Scientist: How does a small protein grip a site made mostly of loops, where greasy side chains lie among charges? The target is a C-glycoside deglycosidase beta subunit domain-containing protein: MFPDRLIVPEELGVEEDAGGATAVTFRVRLPWYRALPMDGLHLSDVAFDGRPVASDRLDVEIDGTWRPYEDVAGLRDAWWFVLDPLRVRVRGLEPVADGEHKVTATVGARVPYIVLGTEALVIKETLTRALPLNARSAA

The starting minibinder has 67 residues: NRYKRMTRAEREEYERKQYKYLDKFFEDFKILGIEEAEKILLEEAENGEYDKEFVEKFIYSIEKLFR

In silico complex, binder last:
């Protein structure tokens, strides 16, 4: 829920990844009205300028440390709060020009205290947002 | 920025107080079904108990999952 605020409307971050390719960063908000365990994070349908991004190219920042998205399911005692956006990093990009870029993501969270049917609810929202990149001001 | 200085327990309690009525919606959903739960929530918002615009957006989001 809250699709209009799912992706924070701010400048893209840009950096060099470990392989020497370009990485970009953006922030996403919890698509729920209360804090949820981080181990229920779902990221899917991620695209940059309409080009799909494989999940093994995604990192999330937890407590100041970048972690591969695939490792998030194993976290314990990490929480995602409504007013505390999560940083996401997309690795392995071609060089990215200054200007506006489209970021698409489906962001989900498992709600462990709501079981409708046989499994806990997974709330998901999808947004595409144009975000500015200014490489000169991003150090 | 006060929110970021809170402990986990303080943040959880702050959020719980703000949205306790939505937890009740899911309790009603389980017992009465989605249509009756939505009706109750909307009636309460119409009576001024909650932000009606927010409640309408919440209901729209929930309906997308089940309809």
């Amino acid at each position: 829920m809250f699709p209009d605020r799912l992706i924070v409307p701010e400048e893209l971050g840009v950096e060099e990844d470990a392989g020497g390719a370009t990485a970009v960063t953006f922030r996403v908000r919890l698509p729920w009205y209360r804090a949820l365990p981080m181990d229920g994070l779902h990221l899917s349908d991620v695209a940059f300028d309409g080009r799909p991004v494989a999940s093994d190219r995604l990192d999330v920042e937890i407590d100041g440390t970048w972690r591969p998205y695939e490792d998030v399911a194993g976290l314990r005692d990490a929480w995602w709060f409504v007013l505390d956006p999560l940083r996401v990093r997309v690795r392995g990009l071609e060089p990215v020009a200054d200007g506006e870029h489209k970021v698409t993501a489906t962001v989900g969270a498992r709600v462990p205290y709501i079981v409708l049917g046989t499994e806990a609810l997974v709330i998901k929202e999808t947004l595409t947002r144009a975000l500015p990149l200014n490489a000169r001001s991003a150090a | 920025n006060r929110y970021k200085r809170m402990t986990r327990a303080e943040r959880e309690e702050y959020e719980r107080k703000q949205y306790k009525y939505l937890d009740k919606f899911f309790e009603d959903f389980k017992i009465l079904g989605i249509e009756e739960a939505e009706k109750i929530l909307l009636e309460e918002a119409e009576n001024g108990e909650y932000d009606k615009e927010f409640v309408e957006k919440f209901i729209y989001s929930i309906e997308k999952l089940f309809r």

Colleague: It has to cover nonpolar surface without stranding polar groups. Every structure and binding change here is computed, not measured, reflecting how a model judges each mutant's interface.

Scientist: Does the mutant with lysine 4 to alanine, tyrosine 60 to tryptophan and glutamate 63 to tyrosine bind less well than the start?

Colleague: No, it is predicted to bind better, and becomes the baseline. The start has no reliable placement for comparison. Now Trp60, on the binder's third helix, lies against target Phe2, Pro3 and Glu125, while Ala4 and Tyr63 make no lasting contact. The larger ring may provide an anchor, though three mutations share the result.

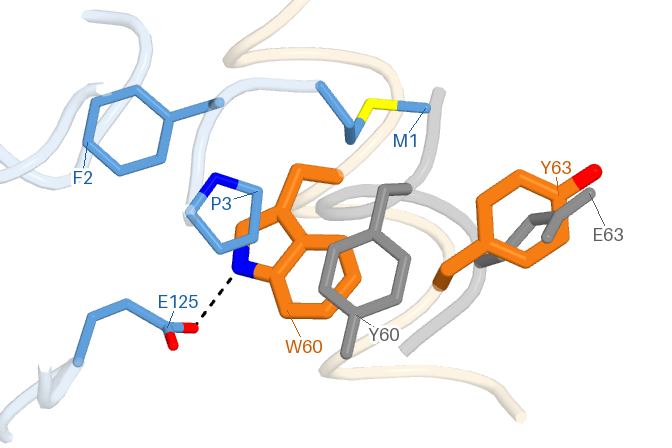
Tyrosine 60 to tryptophan and glutamate 63 to tyrosine, with the old binder overlaid on the new pose, old side chains gray, new ones orange, and target Met1, Phe2, Pro3 and Glu125 blue. Dashes in these pictures mark polar contacts in a single prediction; some don't hold up in repeat predictions, and the text doesn't count them.

Scientist: With glutamate 53 to aspartate, lysine 57 to asparagine and lysine 64 to leucine, does binding match, exceed or fall short of the baseline?

Colleague: It far exceeds it in the prediction, and all three carry forward. Binder Asp53 keeps the salt bridge to target Arg29 and adds Arg5. Asn57 gives up lysine's aromatic packing but hydrogen-bonds to target Arg5 and the Leu30 and Trp32 backbone. Leu64 trades a salt bridge with target Glu125 for packing across Pro31, Ile123 and Glu125. Removing positive charge near the arginines and covering nonpolar surface plausibly both help.

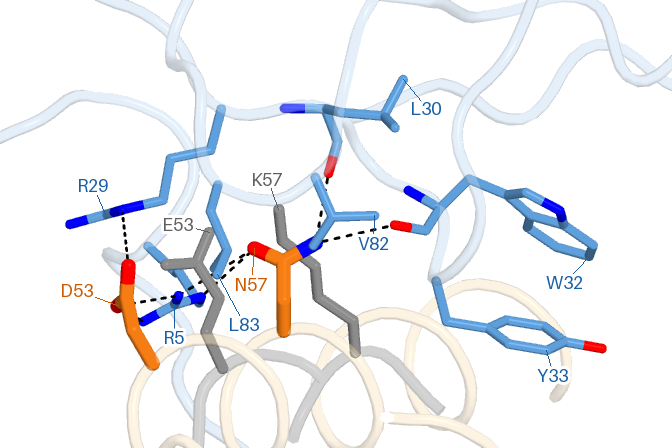
Lysine 57 to asparagine and glutamate 53 to aspartate, near target Arg5, Arg29, Leu30 and Trp32.

Scientist: Do arginine 11 to lysine and glutamate 15 to aspartate make the binder stickier?

Colleague: Yes, stickier in the model, so this becomes the baseline. On the first helix, position 11 stays against target Phe81 and switches its salt bridge from Asp63 to Asp84. Asp15 loses glutamate's hydrogen bonds to the target's Val82 and Leu83 backbone, so the contacts don't readily explain the gain.

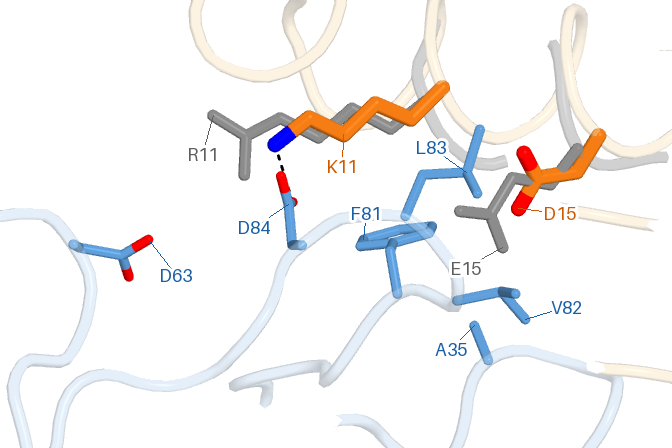
Glutamate 15 to aspartate and arginine 11 to lysine, near target Asp63, Phe81 and Asp84.

Scientist: Do tryptophan 60 to asparagine and leucine 64 to tyrosine tighten or loosen the modelled complex?

Colleague: They loosen it. In the baseline, binder Trp60 touches target Phe2, Arg5, Leu6, Arg29, Leu30 and Pro31; asparagine reaches only Phe2. Tyr64 keeps leucine's partners, making the missing tryptophan ring the likelier cause.

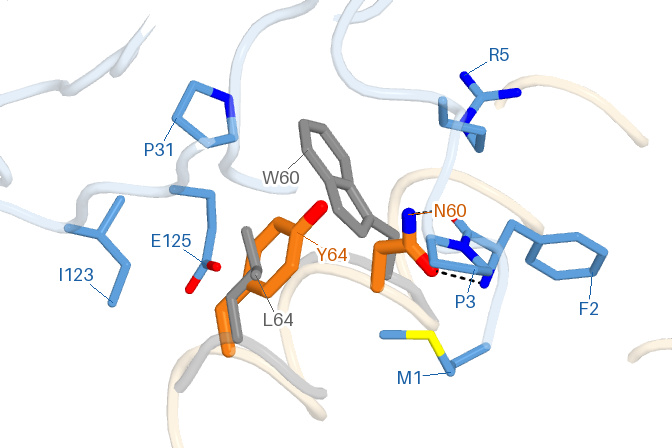
Tryptophan 60 to asparagine and leucine 64 to tyrosine, near target Phe2, Pro31 and Ile123.

Scientist: True or false: alanine 4 to lysine, tyrosine 19 to tryptophan and phenylalanine 54 to lysine make a weaker binder.

Colleague: True, predicted binding weakens. Lys4 gains a salt bridge to target Asp84 and Trp19 stays against Arg34, but Lys54 loses target Val82, keeping only Leu83. A charge probably suits that greasy pair poorly.

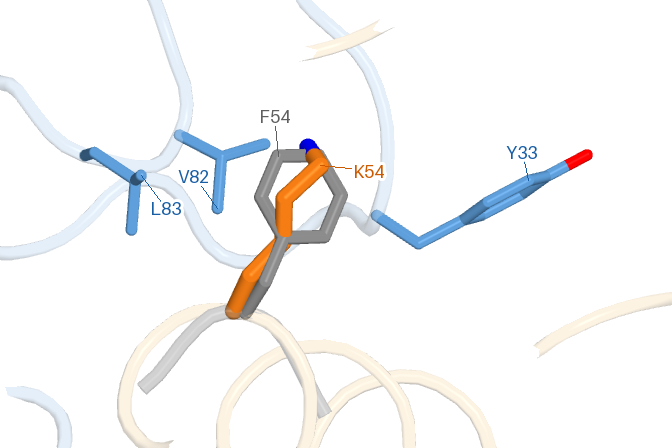
Phenylalanine 54 to lysine, near target Tyr33, Val82 and Leu83.

Scientist: Would ordering tyrosine 3 to phenylalanine, phenylalanine 58 to tyrosine and arginine 67 to asparagine give me a better binder?

Colleague: No, a worse one is predicted. Both rings keep their partners, while Asn67 loses arginine's bonds to target Glu125 and the Lys124 backbone. That loss may contribute, but so may the changed ring hydroxyls.

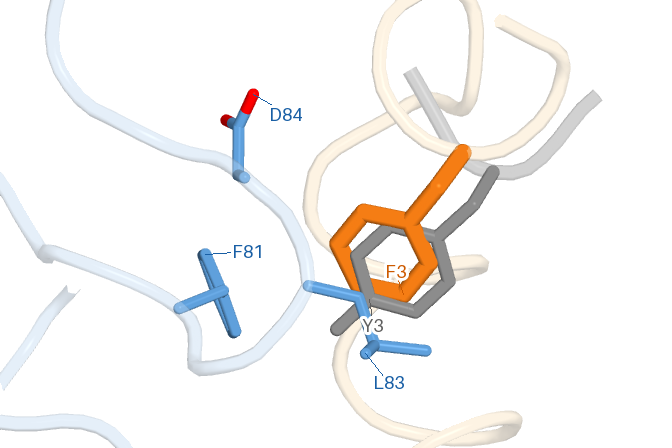
Tyrosine 3 to phenylalanine, near target Phe81, Leu83 and Asp84.

Scientist: Does the mutant with tyrosine 19 to phenylalanine, phenylalanine 54 to glutamate and glutamate 56 to aspartate bind less well?

Colleague: Yes, far less well in the model. Phe19 still meets target Arg34, but Glu54 loses Val82 and the shorter Asp56 loses the salt bridge to Arg5. Binder Ser61 also loses its backbone bonds to target Trp32 and Tyr33. Charge at position 54 is again a suspect.

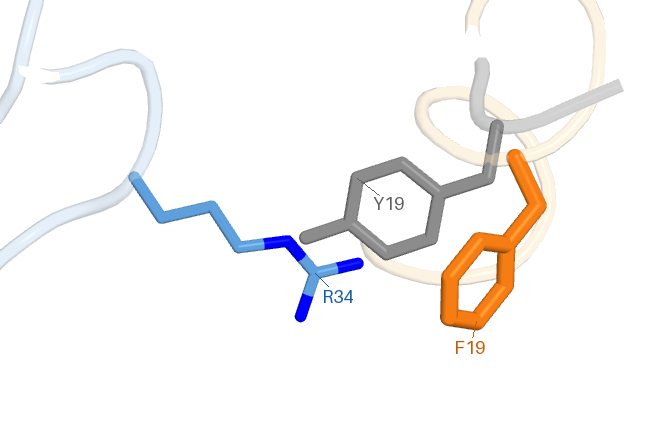
Tyrosine 19 to phenylalanine beside target Arg34, with the old binder overlaid on the new pose.

Scientist: With phenylalanine 54 to valine, isoleucine 59 to valine and tyrosine 63 to alanine, does binding match, exceed or trail the baseline?

Colleague: Predicted binding roughly matches it, so the baseline stays. Val59 keeps target Phe2, and position 63 still only grazes Met1. Val54 loses target Val82 and binder Ser61 loses its hydrogen bonds, so neither loss alone seems decisive. Staying nonpolar at 54 may matter more.

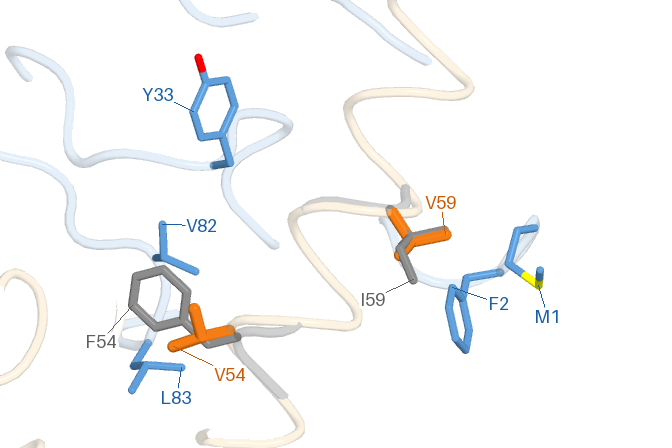
Isoleucine 59 to valine and phenylalanine 54 to valine, near target Phe2, Val82 and Leu83.

Scientist: Do phenylalanine 54 to alanine, phenylalanine 58 to methionine and isoleucine 59 to methionine make it stickier?

Colleague: No, it is predicted to be far less sticky. The methionines keep target Tyr33 and Phe2, and Ala54, like valine, keeps only Leu83. The contacts don't explain so large a drop; perhaps a tiny side chain and two flexible ones support the helix poorly.

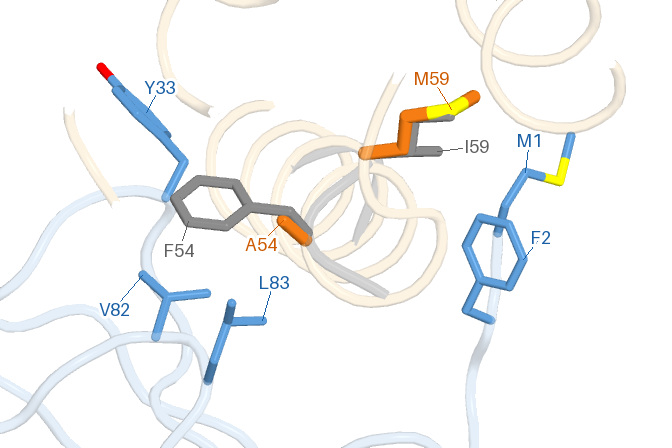
Isoleucine 59 to methionine and phenylalanine 54 to alanine, near target Phe2, Val82 and Leu83.

Scientist: Do glutamate 12 to aspartate, asparagine 57 to methionine and leucine 65 to phenylalanine tighten or loosen the complex?

Colleague: Neither; modelled binding is about unchanged. Asp12 largely withdraws from target Phe81. Met57 gives up asparagine's hydrogen bonds but rests on target Arg29 and Val82, and Phe65 reaches Leu121 as well as Trp32. New packing may offset the lost bonds.

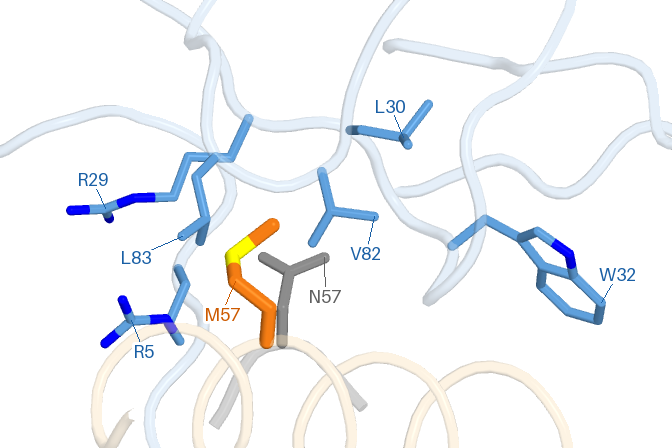
Asparagine 57 to methionine, near target Arg5, Arg29 and Val82.

Scientist: True or false: tyrosine 21 to lysine, lysine 24 to proline and leucine 41 to valine weaken binding.

Colleague: True, and the predicted drop is large. None of these positions holds a target contact before or after. Proline lacks the backbone hydrogen a helix needs, so damage to the binder's fold is plausible.

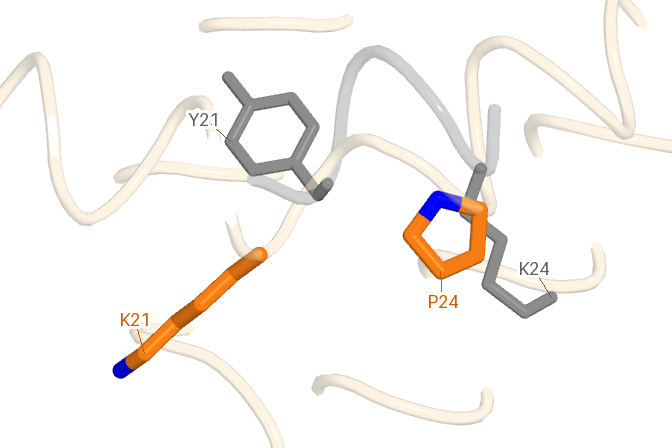
Tyrosine 21 to lysine and lysine 24 to proline, with the old binder overlaid on the new pose and no target residue close enough to draw.

Scientist: Would aspartate 53 to glutamate and leucine 64 to glutamine give me a better binder?

Colleague: No, the model expects a worse one. Glu53 keeps aspartate's contacts. Gln64 hydrogen-bonds to the target's Pro31 backbone but loses leucine's packing against Pro31 and Ile123, suggesting that this patch prefers a nonpolar partner.

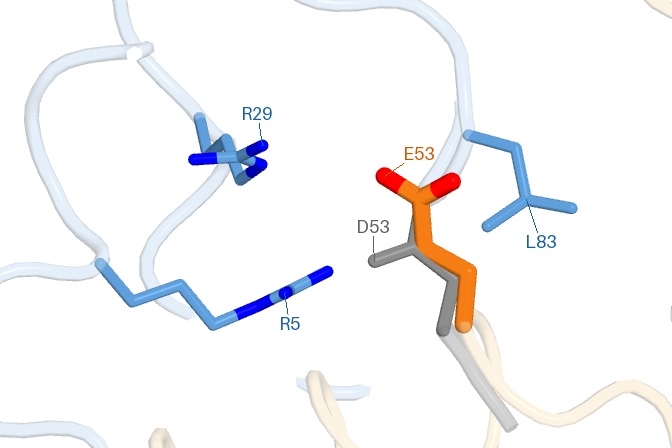
Aspartate 53 to glutamate, near target Arg5, Arg29 and Leu83.

Scientist: Does the mutant with glutamine 18 to phenylalanine, leucine 42 to glutamate and aspartate 53 to glutamate bind less well?

Colleague: Yes, far less well by prediction. Phe18 gains target Tyr33, but Glu42, on the second helix, abandons Phe2, and this time Glu53 loses its bonds to Arg5. Together these may loosen the grip on the target's N-terminal segment.

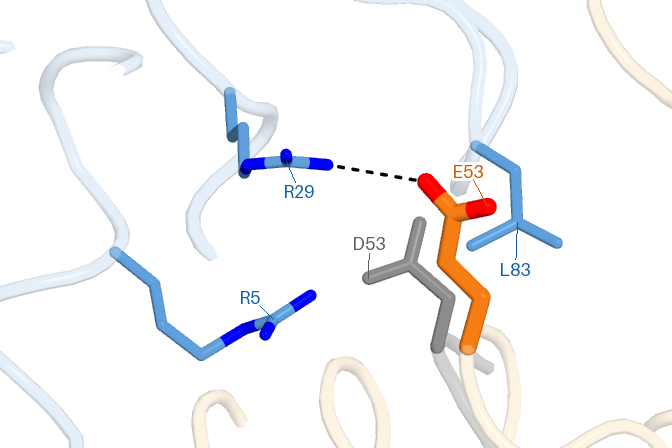
Aspartate 53 to glutamate, with target Arg5, Arg29 and Leu83.

Scientist: With lysine 11 to arginine, phenylalanine 54 to glutamate and tryptophan 60 to tyrosine, does binding hold, rise or fall short?

Colleague: Computed binding falls far short. Arg11 keeps lysine's partners, but Glu54 again puts charge by target Leu83, and Tyr60 misses target Leu6, Arg29 and Leu30, which tryptophan reaches. Either could be costly.

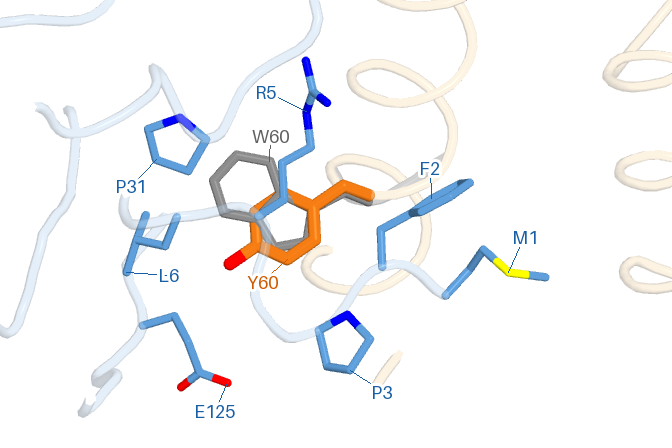
Tryptophan 60 to tyrosine, near target Phe2, Arg5, Leu6 and Pro31.

Scientist: Do tyrosine 14 to aspartate, aspartate 53 to proline and serine 61 to glycine make it stickier?

Colleague: No, far less sticky in the model. Position 14 has little contact to lose, but Pro53 forfeits the salt bridges to target Arg5 and Arg29, and Gly61 has no hydroxyl for the Trp32 and Tyr33 backbone. Proline and glycine may also unsettle the third helix.

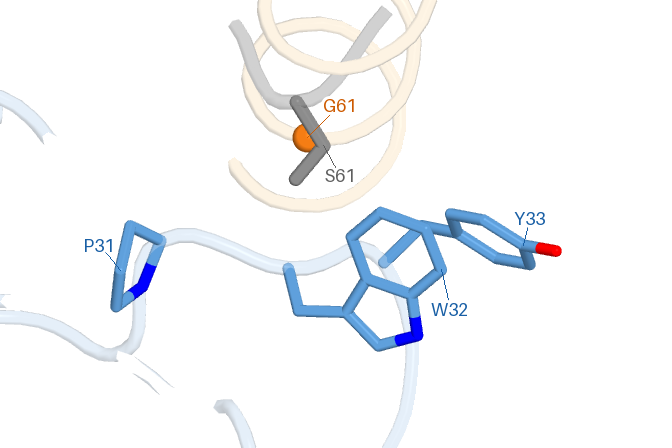
Serine 61 to glycine, near target Pro31, Trp32 and Tyr33.

Scientist: Do tyrosine 19 to arginine and asparagine 57 to glutamine tighten or loosen the complex?

Colleague: Neither, to judge by the prediction. Gln57 preserves the amide's hydrogen bonds to target Arg5, Leu30 and Trp32. Arg19 still lies against target Arg34, apparently tolerated despite the like charges.

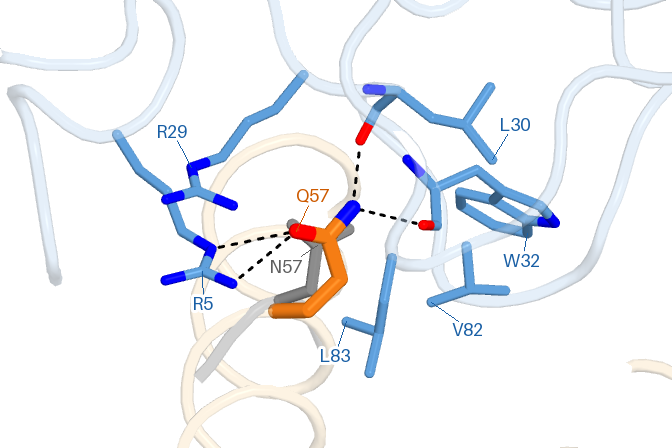
Asparagine 57 to glutamine, near target Arg5, Leu30 and Trp32.

Scientist: True or false: tyrosine 63 to aspartate and leucine 64 to methionine make a weaker binder.

Colleague: False; predicted binding barely shifts. Met64 covers target Pro31, Ile123 and Glu125 as leucine does, and Asp63 gains a hydrogen bond to the Met1 backbone. Binder Arg67 loses its bonds, so they seem dispensable here.

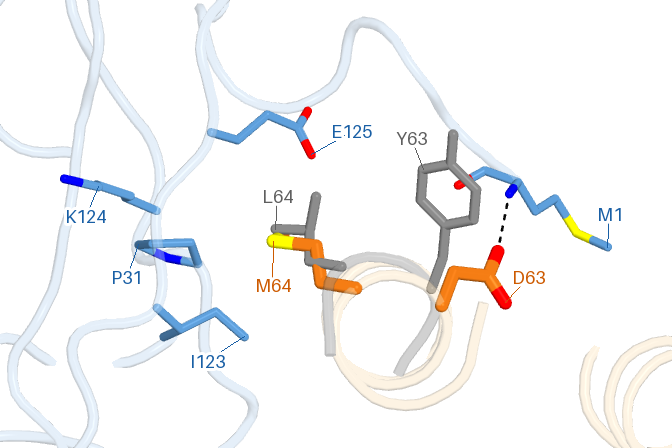
Leucine 64 to methionine and tyrosine 63 to aspartate, near target Met1, Pro31, Ile123 and Glu125.

Scientist: Would ordering aspartate 53 to leucine, serine 61 to threonine and leucine 64 to asparagine get me a better binder?

Colleague: No, a worse one is expected. Leu53 cannot form salt bridges with the target's arginines, Thr61 loses serine's hydrogen bonds, and Asn64 leaves target Pro31 and Ile123. Their costs can't be separated.

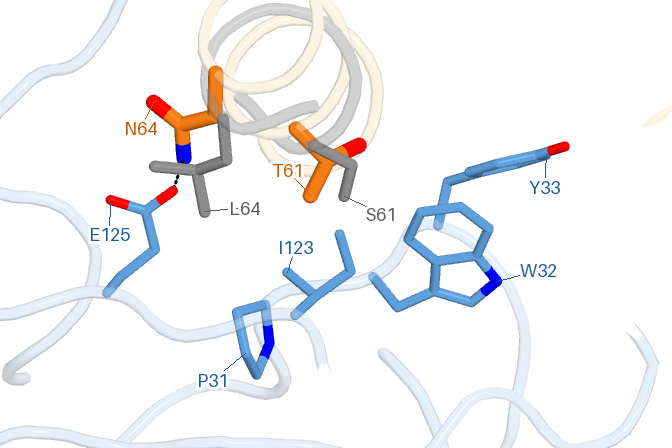
Serine 61 to threonine and leucine 64 to asparagine, near target Pro31, Trp32, Ile123 and Glu125.

Scientist: Which design comes out best overall?

Colleague: The one carrying the mutations of the first three mutants, with a confidently modelled interface and far better predicted binding than the start: NRYARMTRAEKEEYDRKQYKYLDKFFEDFKILGIEEAEKILLEEAENGEYDKDFVENFIWSIYLLFR

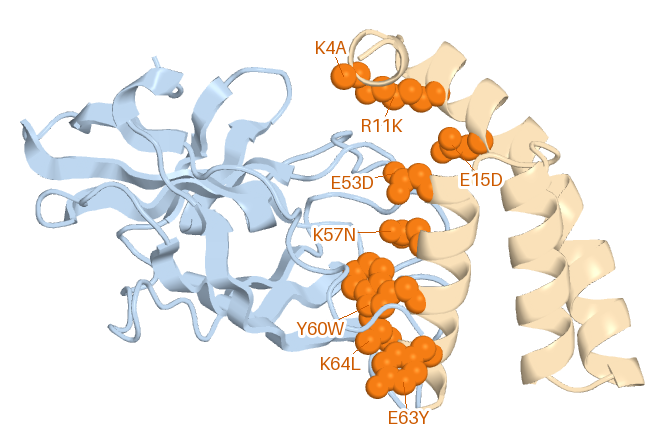
The final complex, with the target pale blue, the binder pale orange and side chains that differ from the start as orange spheres.

Scientist: So what does this target want from a binder?

Colleague: The predictions favor an interface carried by the third helix, though no mutation is tested alone. They favor tryptophan at 60, spanning the target's Phe2 and Pro31 region; aspartate at 53 and glutamate at 56 facing its arginines; leucine or methionine at 64 over its Pro31 and Ile123; and phenylalanine or valine at 54 by its Leu83. Serine at 61 suits the target's loop backbone, while 57 accepts asparagine, glutamine or methionine, and 63 is permissive. Elsewhere, binder Leu42 covers target Phe2, and binder Tyr3 and Lys11 meet target Phe81 and Asp84.

The predictions disfavor mutants with charge or alanine at 54, a smaller side chain at 60, an amide at 64, an acid at 42, or proline or glycine within the helices.